The target is a type II toxin-antitoxin system RelE/ParE family toxin from Gemmata, and the binder is a nanobody.

Target sequence: MSAVVSPAAQADTMAIALWYDQQPGRYGTAFNEAVRSAIRAISDAPRQFPPAEDAPTGREFREYFIERFQRRVIYQVRGEDVLVVAVIHSSRRPGAWHRNLPADPPSETT

Starting nanobody, the first baseline: QVQLQESGGGLVQAGGSLRLSCAASGSVSSNWFMGWYRQAPGKQREFVAISNIERILYAGSVKGRFTISRDNAKNTVYLQMNSLEPEDTAVYYCNVDNLIDEYWGQGTQVTVSA

Here is the predicted structure of the unmutated complex.
Amino acid sequence: MSAVVSPAAQADTMAIALWYDQQPGRYGTAFNEAVRSAIRAISDAPRQFPPAEDAPTGREFREYFIERFQRRVIYQVRGEDVLVVAVIHSSRRPGAWHRNLPADPPSETT
Amino acid sequence: QVQLQESGGGLVQAGGSLRLSCAASGSVSSNWFMGWYRQAPGKQREFVAISNIERILYAGSVKGRFTISRDNAKNTVYLQMNSLEPEDTAVYYCNVDNLIDEYWGQGTQVTVSA
């Protein structure tokens, strides 16, 4: 299995890490390491983690929960590949991550 | 595998300018972050500027004085440093990060004299 992180998820994750580095404790490096560890776990066994509770119908989305930082790592399983689409705080409204999703795969219509 | 080569460091008087370059060997996606961190003696390494296709991010201390730019065809990132201050003295490190793998250069010294 190979993993890819969407440009939006990369940008959001780096912004979160920089925010942590401006706070007491300066946890930005630890945050990035936690996300990296989550992605490795996802890549090793993409279907071992639960479906994302708020996923759109017809696409396989799952989530890894980072307890220390209270973040959901949302990813899509695409055949033999994994696409990380969001890293979002667990208190965010259901579906908040949908606006950053890549376009759906082309469908057979005609 | 990615290898990074920085250049453009040196000694400059306060108020001066320098331009850093970092060329990456190997395959680097425009989606990945490339950019710059720096480390002054006795301090932790700190963020300076990074960019990918979605976003450019600057540390507050350099915003307005430093400009990051990127040539994806050459896998090269640049840092234009203007209005340099003695507090900018540090080793500047090139970084490539895709949240799966992280790559660092050896660093280039920037020294700003009063």
């Amino acid at each position: 299995m190979s993993a890819v992180v969407s440009p939006a998820a990369q940008a959001d994750t780096m912004a979160i890490a920089l925010w942590y580095d401006q706070q007491p404790g300066r946890y930005g490096t630890a945050f990035n390491e936690a996300v990296r560890s989550a992605i490795r776990a996802i890549s090793d066994a993409p279907r071992q983690f639960p479906p994302a509770e708020d996923a759109p119908t017809g696409r396989e989305f799952r989530e890894y929960f980072i307890e220390r930082f209270q973040r959901r790592v949302i990813y899509q399983v695409r055949g033999e590949d994994v696409l990380v689409v969001a890293v979002i705080h667990s208190s965010r409204r259901p579906g908040a991550w949908h606006r950053n999703l890549p376009a759906d795969p082309p469908s057979e219509t005609t | 595998q990615v290898q990074l080569q920085e250049s453009g460091g040196g000694l400059v008087q306060a108020g001066g300018s320098l331009r850093l370059s970092c060329a990456a060997s190997g395959s680097v996606s425009s989606n990945w972050f490339m950019g710059w961190y720096r480390q002054a003696p006795g301090k932790q390494r700190e963020f300076v500027a990074i960019s990918n296709i979605e976003r450019i991010l600057y540390a507050g201390s350099v915003k307005g004085r430093f400009t990051i730019s990127r040539d994806n065809a050459k896998n090269t990132v640049y840092l234009q440093m203007n209005s340099l201050e003695p507090e900018d003295t540090a080793v500047y490190y090139c970084n490539v990060d895709n949240l799966i793998d992280e790559y660092w250069g050896q660093g280039t010294q920037v020294t700003v004299s009063a």

Everything said here about structure and binding comes from a structure prediction model, not from measurement, and may not hold for the real molecules.

Incorporating I53T was predicted not to alter affinity. I53 sat in the second binding loop, CDR2, where its greasy side chain rested against P7 on a helix of the target. T53 is smaller and more polar, and it kept only a marginal contact with P7, while the neighboring E54 picked up A8. A plausible reading is that the P7 contact at this edge carried little weight. The baseline stayed as it was.

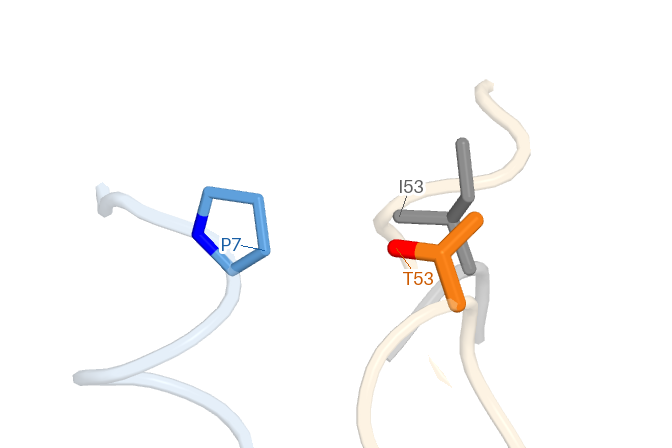
Close-up of I53T, with the old side chain in gray, the new one in orange and the target's P7 in blue. In every panel, a dashed line is a polar contact in that particular model; a bond that most other predictions lack is treated as absent in the text.

Under I53V, predicted affinity for the target held steady. This second mutation at position 53 kept the side chain hydrophobic but made it slightly smaller, and V53 still lay against the target's P7 as I53 had. Like replacing like probably explains the flat result. The baseline was again unchanged.

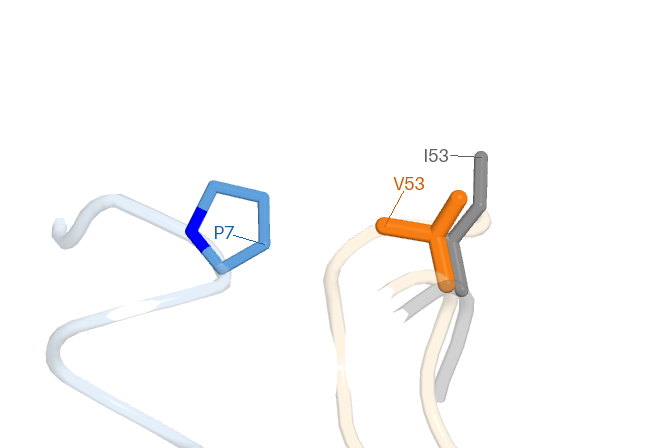
Close-up of I53V beside the target's P7.

The thing to know about I100V is that it was predicted to leave the interaction with the target alone. I100, in CDR3, nestled against A3 and V5 on a strand of the target. V100, one carbon shorter, kept A3 but lost V5, and E54 in CDR2 gained A8. The hydrophobic character survived, which may be why so little changed. The baseline stood.

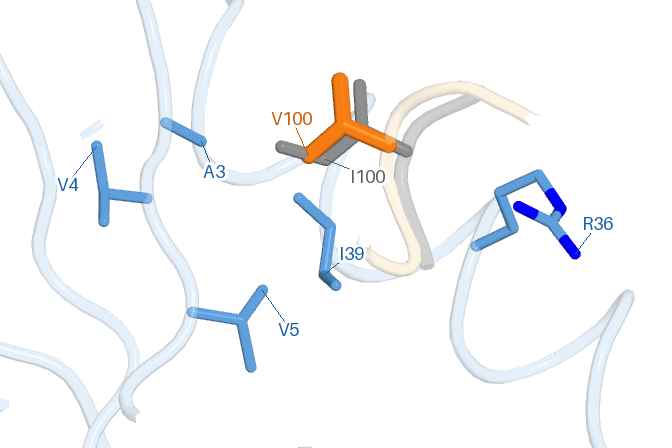
Close-up of I100V, with A3, V4, V5, R36 and I39 of the target.

Were the binder to take on N31L and R55L together, the predicted result would be a loss of binding. In the baseline, N31 in CDR1 leaned on P7 and its backbone hydrogen-bonded to Q10, while R55 in CDR2 touched A11 and formed a salt bridge with D12. The model could not place either leucine with confidence, so the new contacts are unknown. Leucine has no charge to offer D12, but the two mutations came as a pair and the blame cannot be divided. Neither was kept.

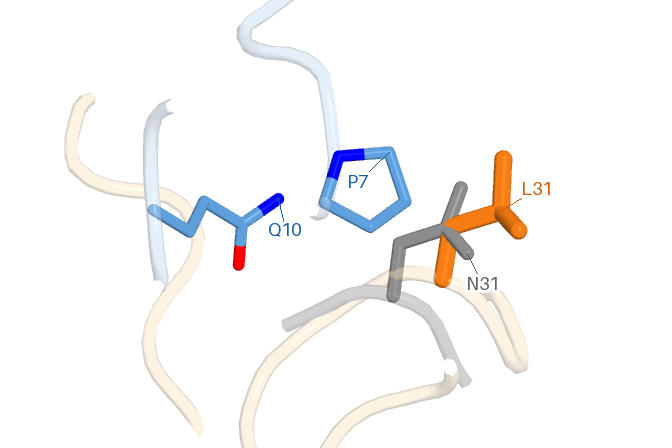
Close-up of N31L, with P7 and Q10 of the target.

Following F33A, this binder was predicted to bind the target far more strongly. F33 was a large aromatic side chain in CDR1, set against Q10, A11 and M14 on the target's helix. A33 kept only Q10, now adding a backbone hydrogen bond to it. Around it, N52 reached M14 and E54 reached A8 and A11, while N31 lost its backbone bond to Q10 and R55 lost its salt bridge with D12. One inference is that the bulky ring had held CDR2 off the helix. Notice, too, that the R55 salt bridge was not essential to a strong prediction. F33A was carried forward as the new baseline.

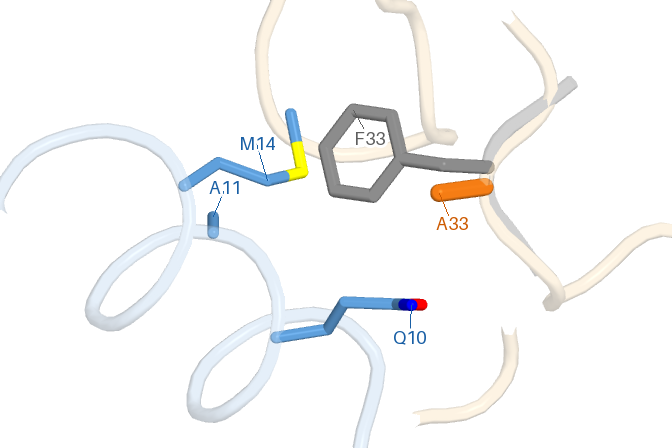
Close-up of F33A, with Q10, A11 and M14 of the target.

Swapped into this new baseline, the N98H change was predicted to impair binding to the target. N98 sat in CDR3 at the fringe of the interface, with only slight contact to V5 and Q10, and H98 had the same slight contacts. The contacts therefore do not explain the loss. The mutation was dropped.

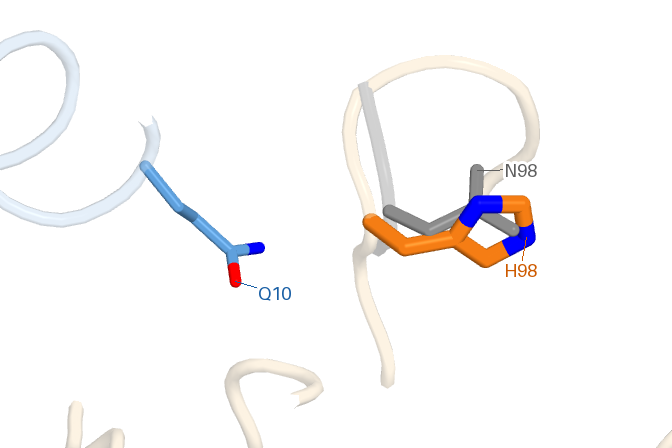
Close-up of N98H near the target's Q10.

Incorporating N98R and D101L together was predicted to reduce affinity greatly. Both positions are in CDR3. R98 made the same faint contacts with V5 and Q10 as N98 had, while L101 lost the weak touch D101 had made to R36. The larger shift was next door: I100 came away from A3 and V5, even as L99 gained I39 and a backbone hydrogen bond to R36. Losing I100's hydrophobic contacts may account for much of the drop, but the pair does not show which mutation caused it. The baseline remained the F33A design.

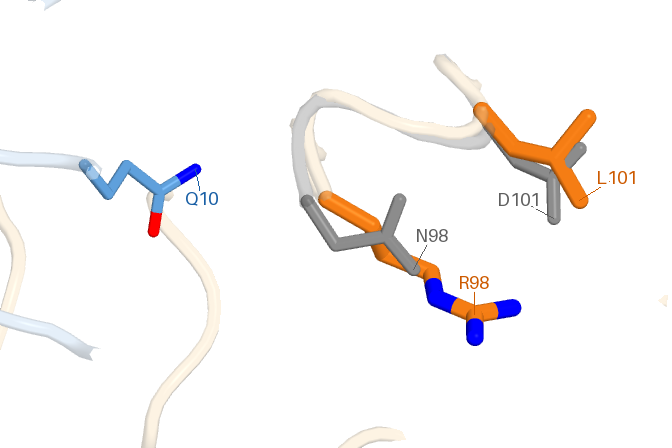
Close-up of N98R and D101L, with Q10 of the target.

Under E54V, predicted affinity for the target held steady. E54, in CDR2, lay along P7, A8 and A11 of the target. V54 kept P7 and A11 and gave up A8. These are small, nonpolar neighbors, so the glutamate's charge had no evident partner here, and losing it seems to have cost nothing. The baseline did not move.

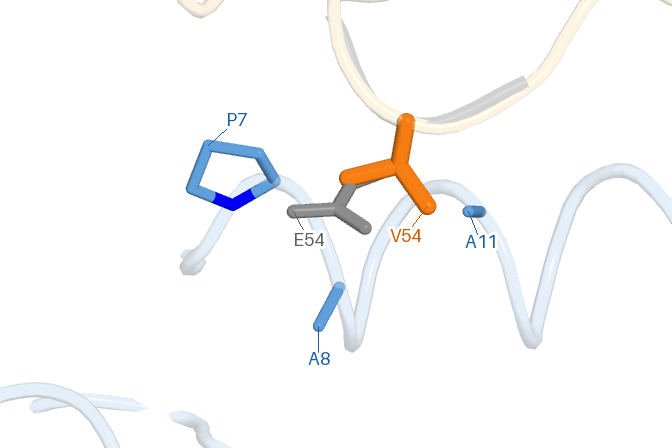
Close-up of E54V, with P7, A8 and A11 of the target.

The thing to know about L99V is that it was predicted to weaken the interaction with the target. L99 sat in the middle of CDR3, against V5, Q10 and T13. V99 kept V5 and Q10, lost T13, and gained I39 plus a backbone hydrogen bond to R36. The list of contacts looks no poorer, so it does not settle the matter; perhaps the shorter side chain filled the site less well. L99 was retained.

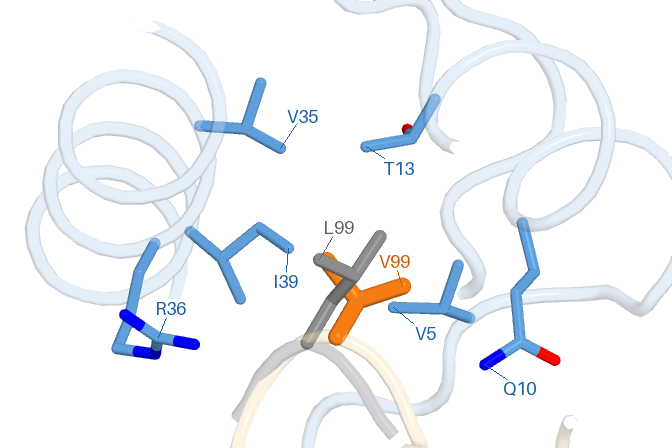
Close-up of L99V, with V5, Q10, T13, V35, R36 and I39 of the target.

Were the binder to take on W32Y and I50V together, the predicted result would be an improvement in binding. Y32 in CDR1 brushed Q10 just as W32 had, and V50 in CDR2 still sat against M14 as I50 had. The differences lay nearby: N31 regained its backbone hydrogen bond to Q10 but lost P7, N52's side chain now hydrogen-bonded to Q10, and A33 let go of Q10. Better satisfaction of Q10's polar group by N31 and N52 is a reasonable guess at the cause. No step separated the two mutations, so they share the credit. Both joined F33A in the new baseline.

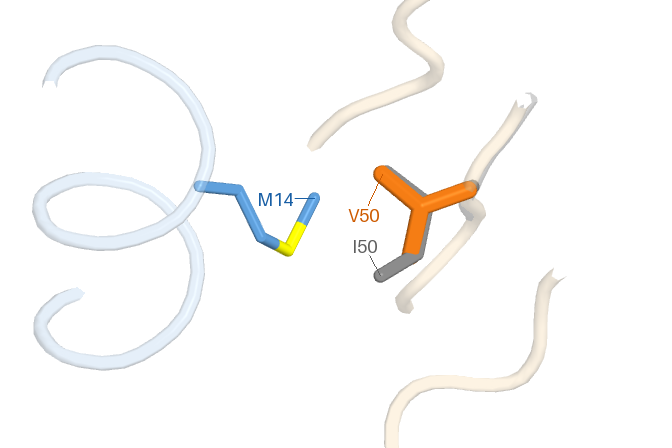
Close-up of I50V against the target's M14.

Following L99S, this binder was predicted to bind the target more weakly. In the baseline, L99 still touched V5, Q10 and T13; S99 held only V5, although I100 picked up I39. Serine is small and polar, a poor substitute for leucine among hydrophobic neighbors, which probably explains the loss. The baseline was kept.

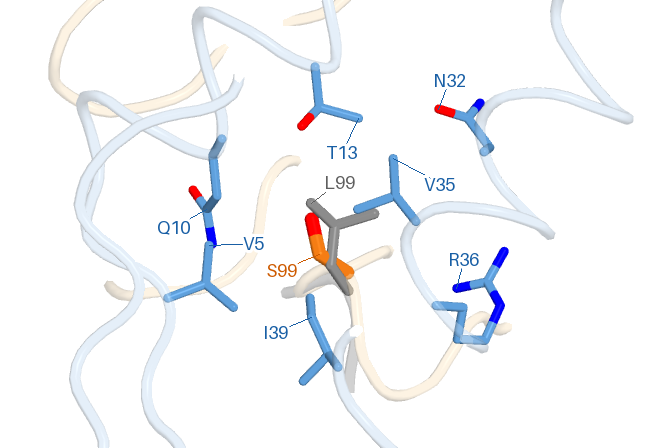
Close-up of L99S, with V5, Q10, T13, N32, V35, R36 and I39 of the target.

Swapped into the baseline, the E54F and L99M changes together were predicted to impair binding to the target. F54 kept P7 and A8 but lost A11. M99 held all of L99's contacts, added V35 and I39, and made a backbone hydrogen bond to R36; D97 also gained one to Q10. More contacts, then, did not mean a better prediction, and the contacts do not say why. Nor can the loss be assigned to either mutation. Both were set aside.

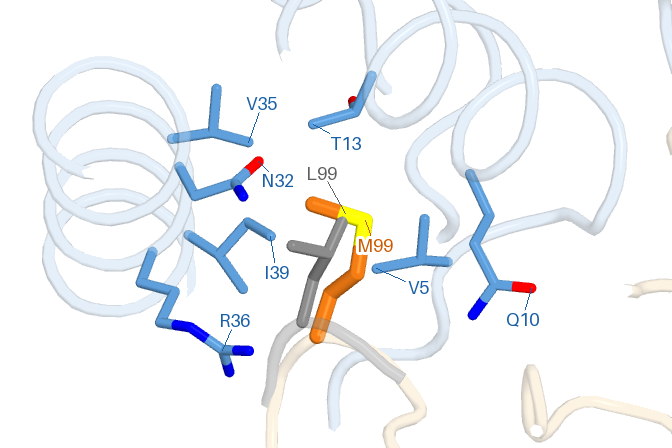
Close-up of L99M, with V5, Q10, T13, N32, V35, R36 and I39 of the target.

Incorporating L57I and L99G together was predicted to reduce affinity greatly. I57, in CDR2, kept M14 and A15 but lost L18, while G99, with no side chain to speak of, had only faint contacts left. Hydrogen bonds from N31 and N52 to Q10 disappeared, as did the salt bridge between E46 in the framework and the target's R26. Emptying position 99 of its hydrophobic side chain likely hurt, though L57I may have contributed. The baseline stood.

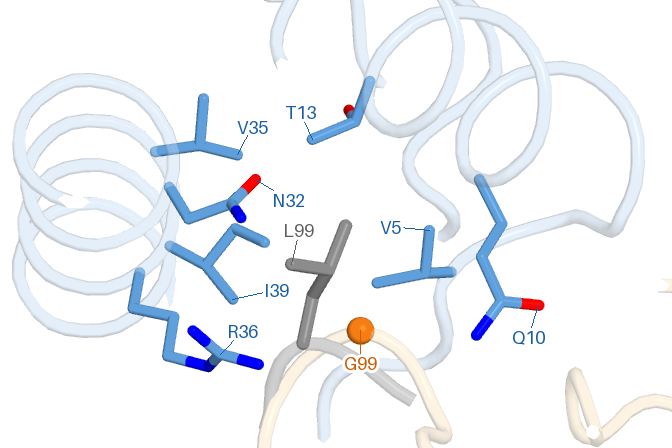
Close-up of L99G, with V5, Q10, T13, N32, V35, R36 and I39 of the target.

Under D101Y, predicted affinity for the target held steady. D101, late in CDR3, only grazed R36, and Y101 did the same. A residue with so little contact had little to lose, even in a swap from a charged side chain to an aromatic one. The baseline was unchanged.

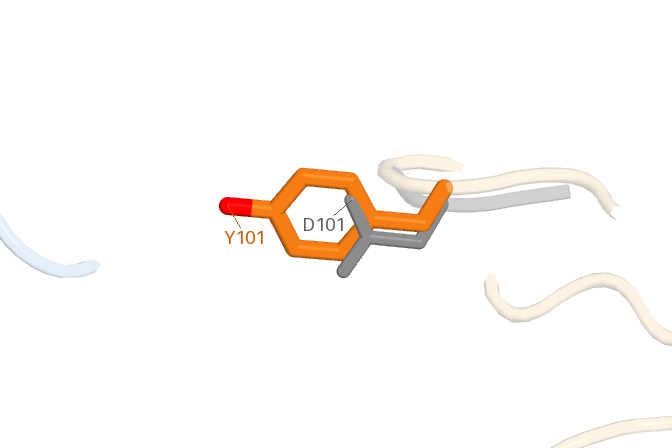
Close-up of D101Y, where no target residue is close enough to be drawn.

The thing to know about E102L is that it was predicted to strengthen the interaction with the target. E102, at the end of CDR3, formed a salt bridge with R36 but also sat near E33, which carries the same negative charge. L102 gave up the salt bridge, still rested against R36, and no longer faced E33 with a like charge. L99 gained V35 and I100 gained I39. Relief from repulsion, with more hydrophobic contact, probably outweighed the lost salt bridge. E102L was carried forward into the baseline.

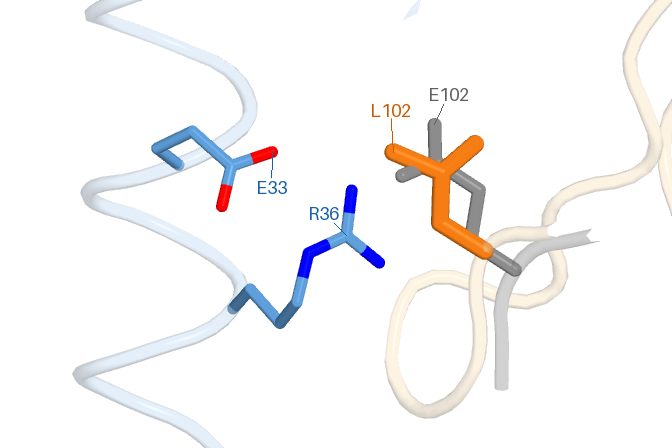
Close-up of E102L, with E33 and R36 of the target.

Were the binder to take on Y58F, the predicted result would be no change in binding. Y58, at the far end of CDR2, had only a glancing contact with L18, and F58 had the same. Removing the hydroxyl left the aromatic ring in place and disturbed no listed contact. The baseline stayed put.

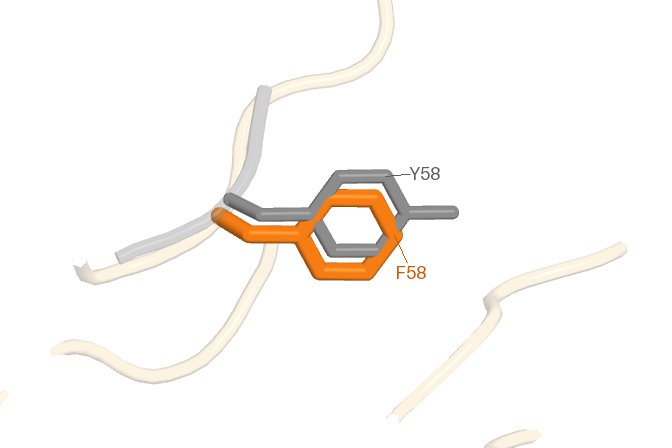
Close-up of Y58F, where no target residue is close enough to be drawn.

Following I100Y, this binder was predicted to bind the target far more weakly. I100 sat among A3, V5 and I39. Y100 kept A3 and I39, lost V5, and gained S43, with a hydrogen bond to it and a backbone hydrogen bond to R40. Those polar gains did not compensate; a large aromatic ring with a hydroxyl may simply fit this hydrophobic site badly. I100 was kept.

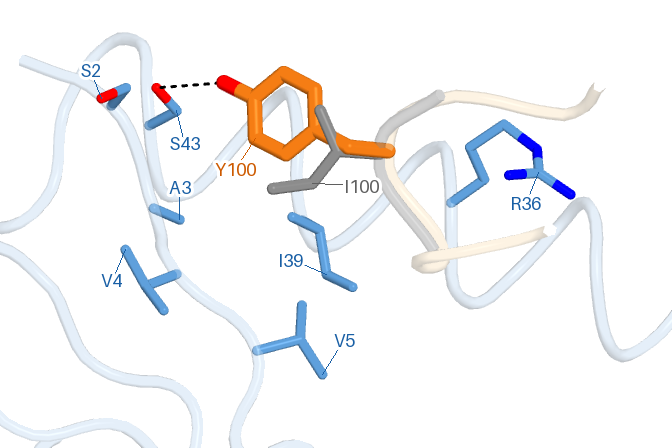
Close-up of I100Y, with S2, A3, V4, V5, R36, I39 and S43 of the target.

Swapped into the baseline, the D97I change was predicted to impair binding to the target severely. D97, at the start of CDR3, formed a salt bridge with R36. I97 cannot, and had only a faint contact with Q10. R55 regained its salt bridge with D12, but E54 lost A11, L57 lost L18 and L99 lost V5. Losing the charge pairing with R36 is the likeliest root of the drop. The baseline held.

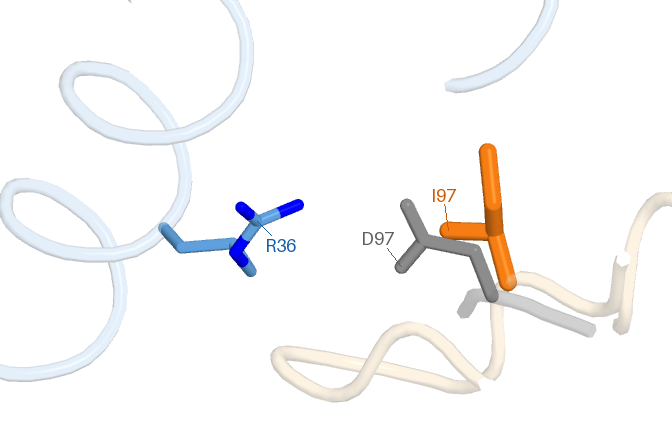
Close-up of D97I, with R36 of the target.

The best design overall was therefore the one reached with E102L, which also carries F33A, W32Y and I50V, and it was predicted to bind far better than the starting nanobody: QVQLQESGGGLVQAGGSLRLSCAASGSVSSNYAMGWYRQAPGKQREFVAVSNIERILYAGSVKGRFTISRDNAKNTVYLQMNSLEPEDTAVYYCNVDNLIDLYWGQGTQVTVSA

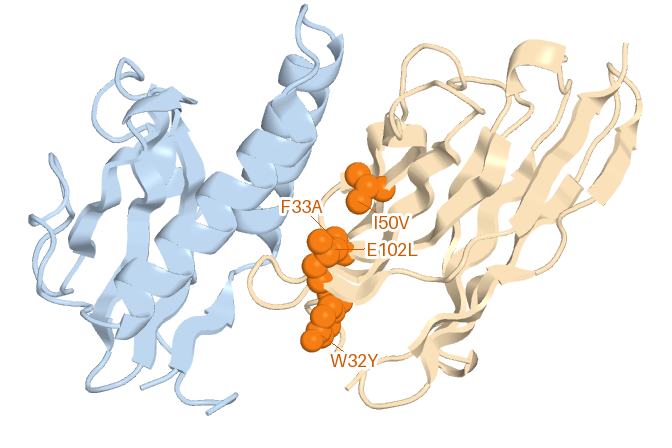
The whole final complex, with the target in pale blue, the binder in pale orange, and the side chains that differ from the start as orange spheres.

What does this target want from a binder? The predictions favor a CDR3 that is hydrophobic in the middle and acidic at its start. Position 99 favored leucine, facing V5, Q10, T13 and V35: valine and serine each lowered the prediction alone, while glycine and methionine did so only alongside other mutations. Position 100 wants a compact aliphatic side chain for A3, V5 and I39; valine was tolerated in the starting design, tyrosine was not. Position 97 favored aspartate, to pair with R36. At 102, leucine was preferred to glutamate, so avoid negative charge near E33. Asparagine is the safer choice at 98, for reasons the contacts do not show.

Against the helix running from P7 to L18, the predictions favor a small residue at 33, where alanine far surpassed phenylalanine. Tyrosine at 32 and valine at 50 helped as a pair, with their separate effects unknown. N52 offers its side chain to Q10 and to the backbone of P7, and L57 covers M14, A15 and L18; N52 was never varied, and L57 only together with L99, so their importance is inferred. The same caution applies to E46, paired with R26, and F47, resting on L18. Positions 53, 58 and 101 tolerated the changes tried, as 54 did with valine, which leaves them freer for other design needs.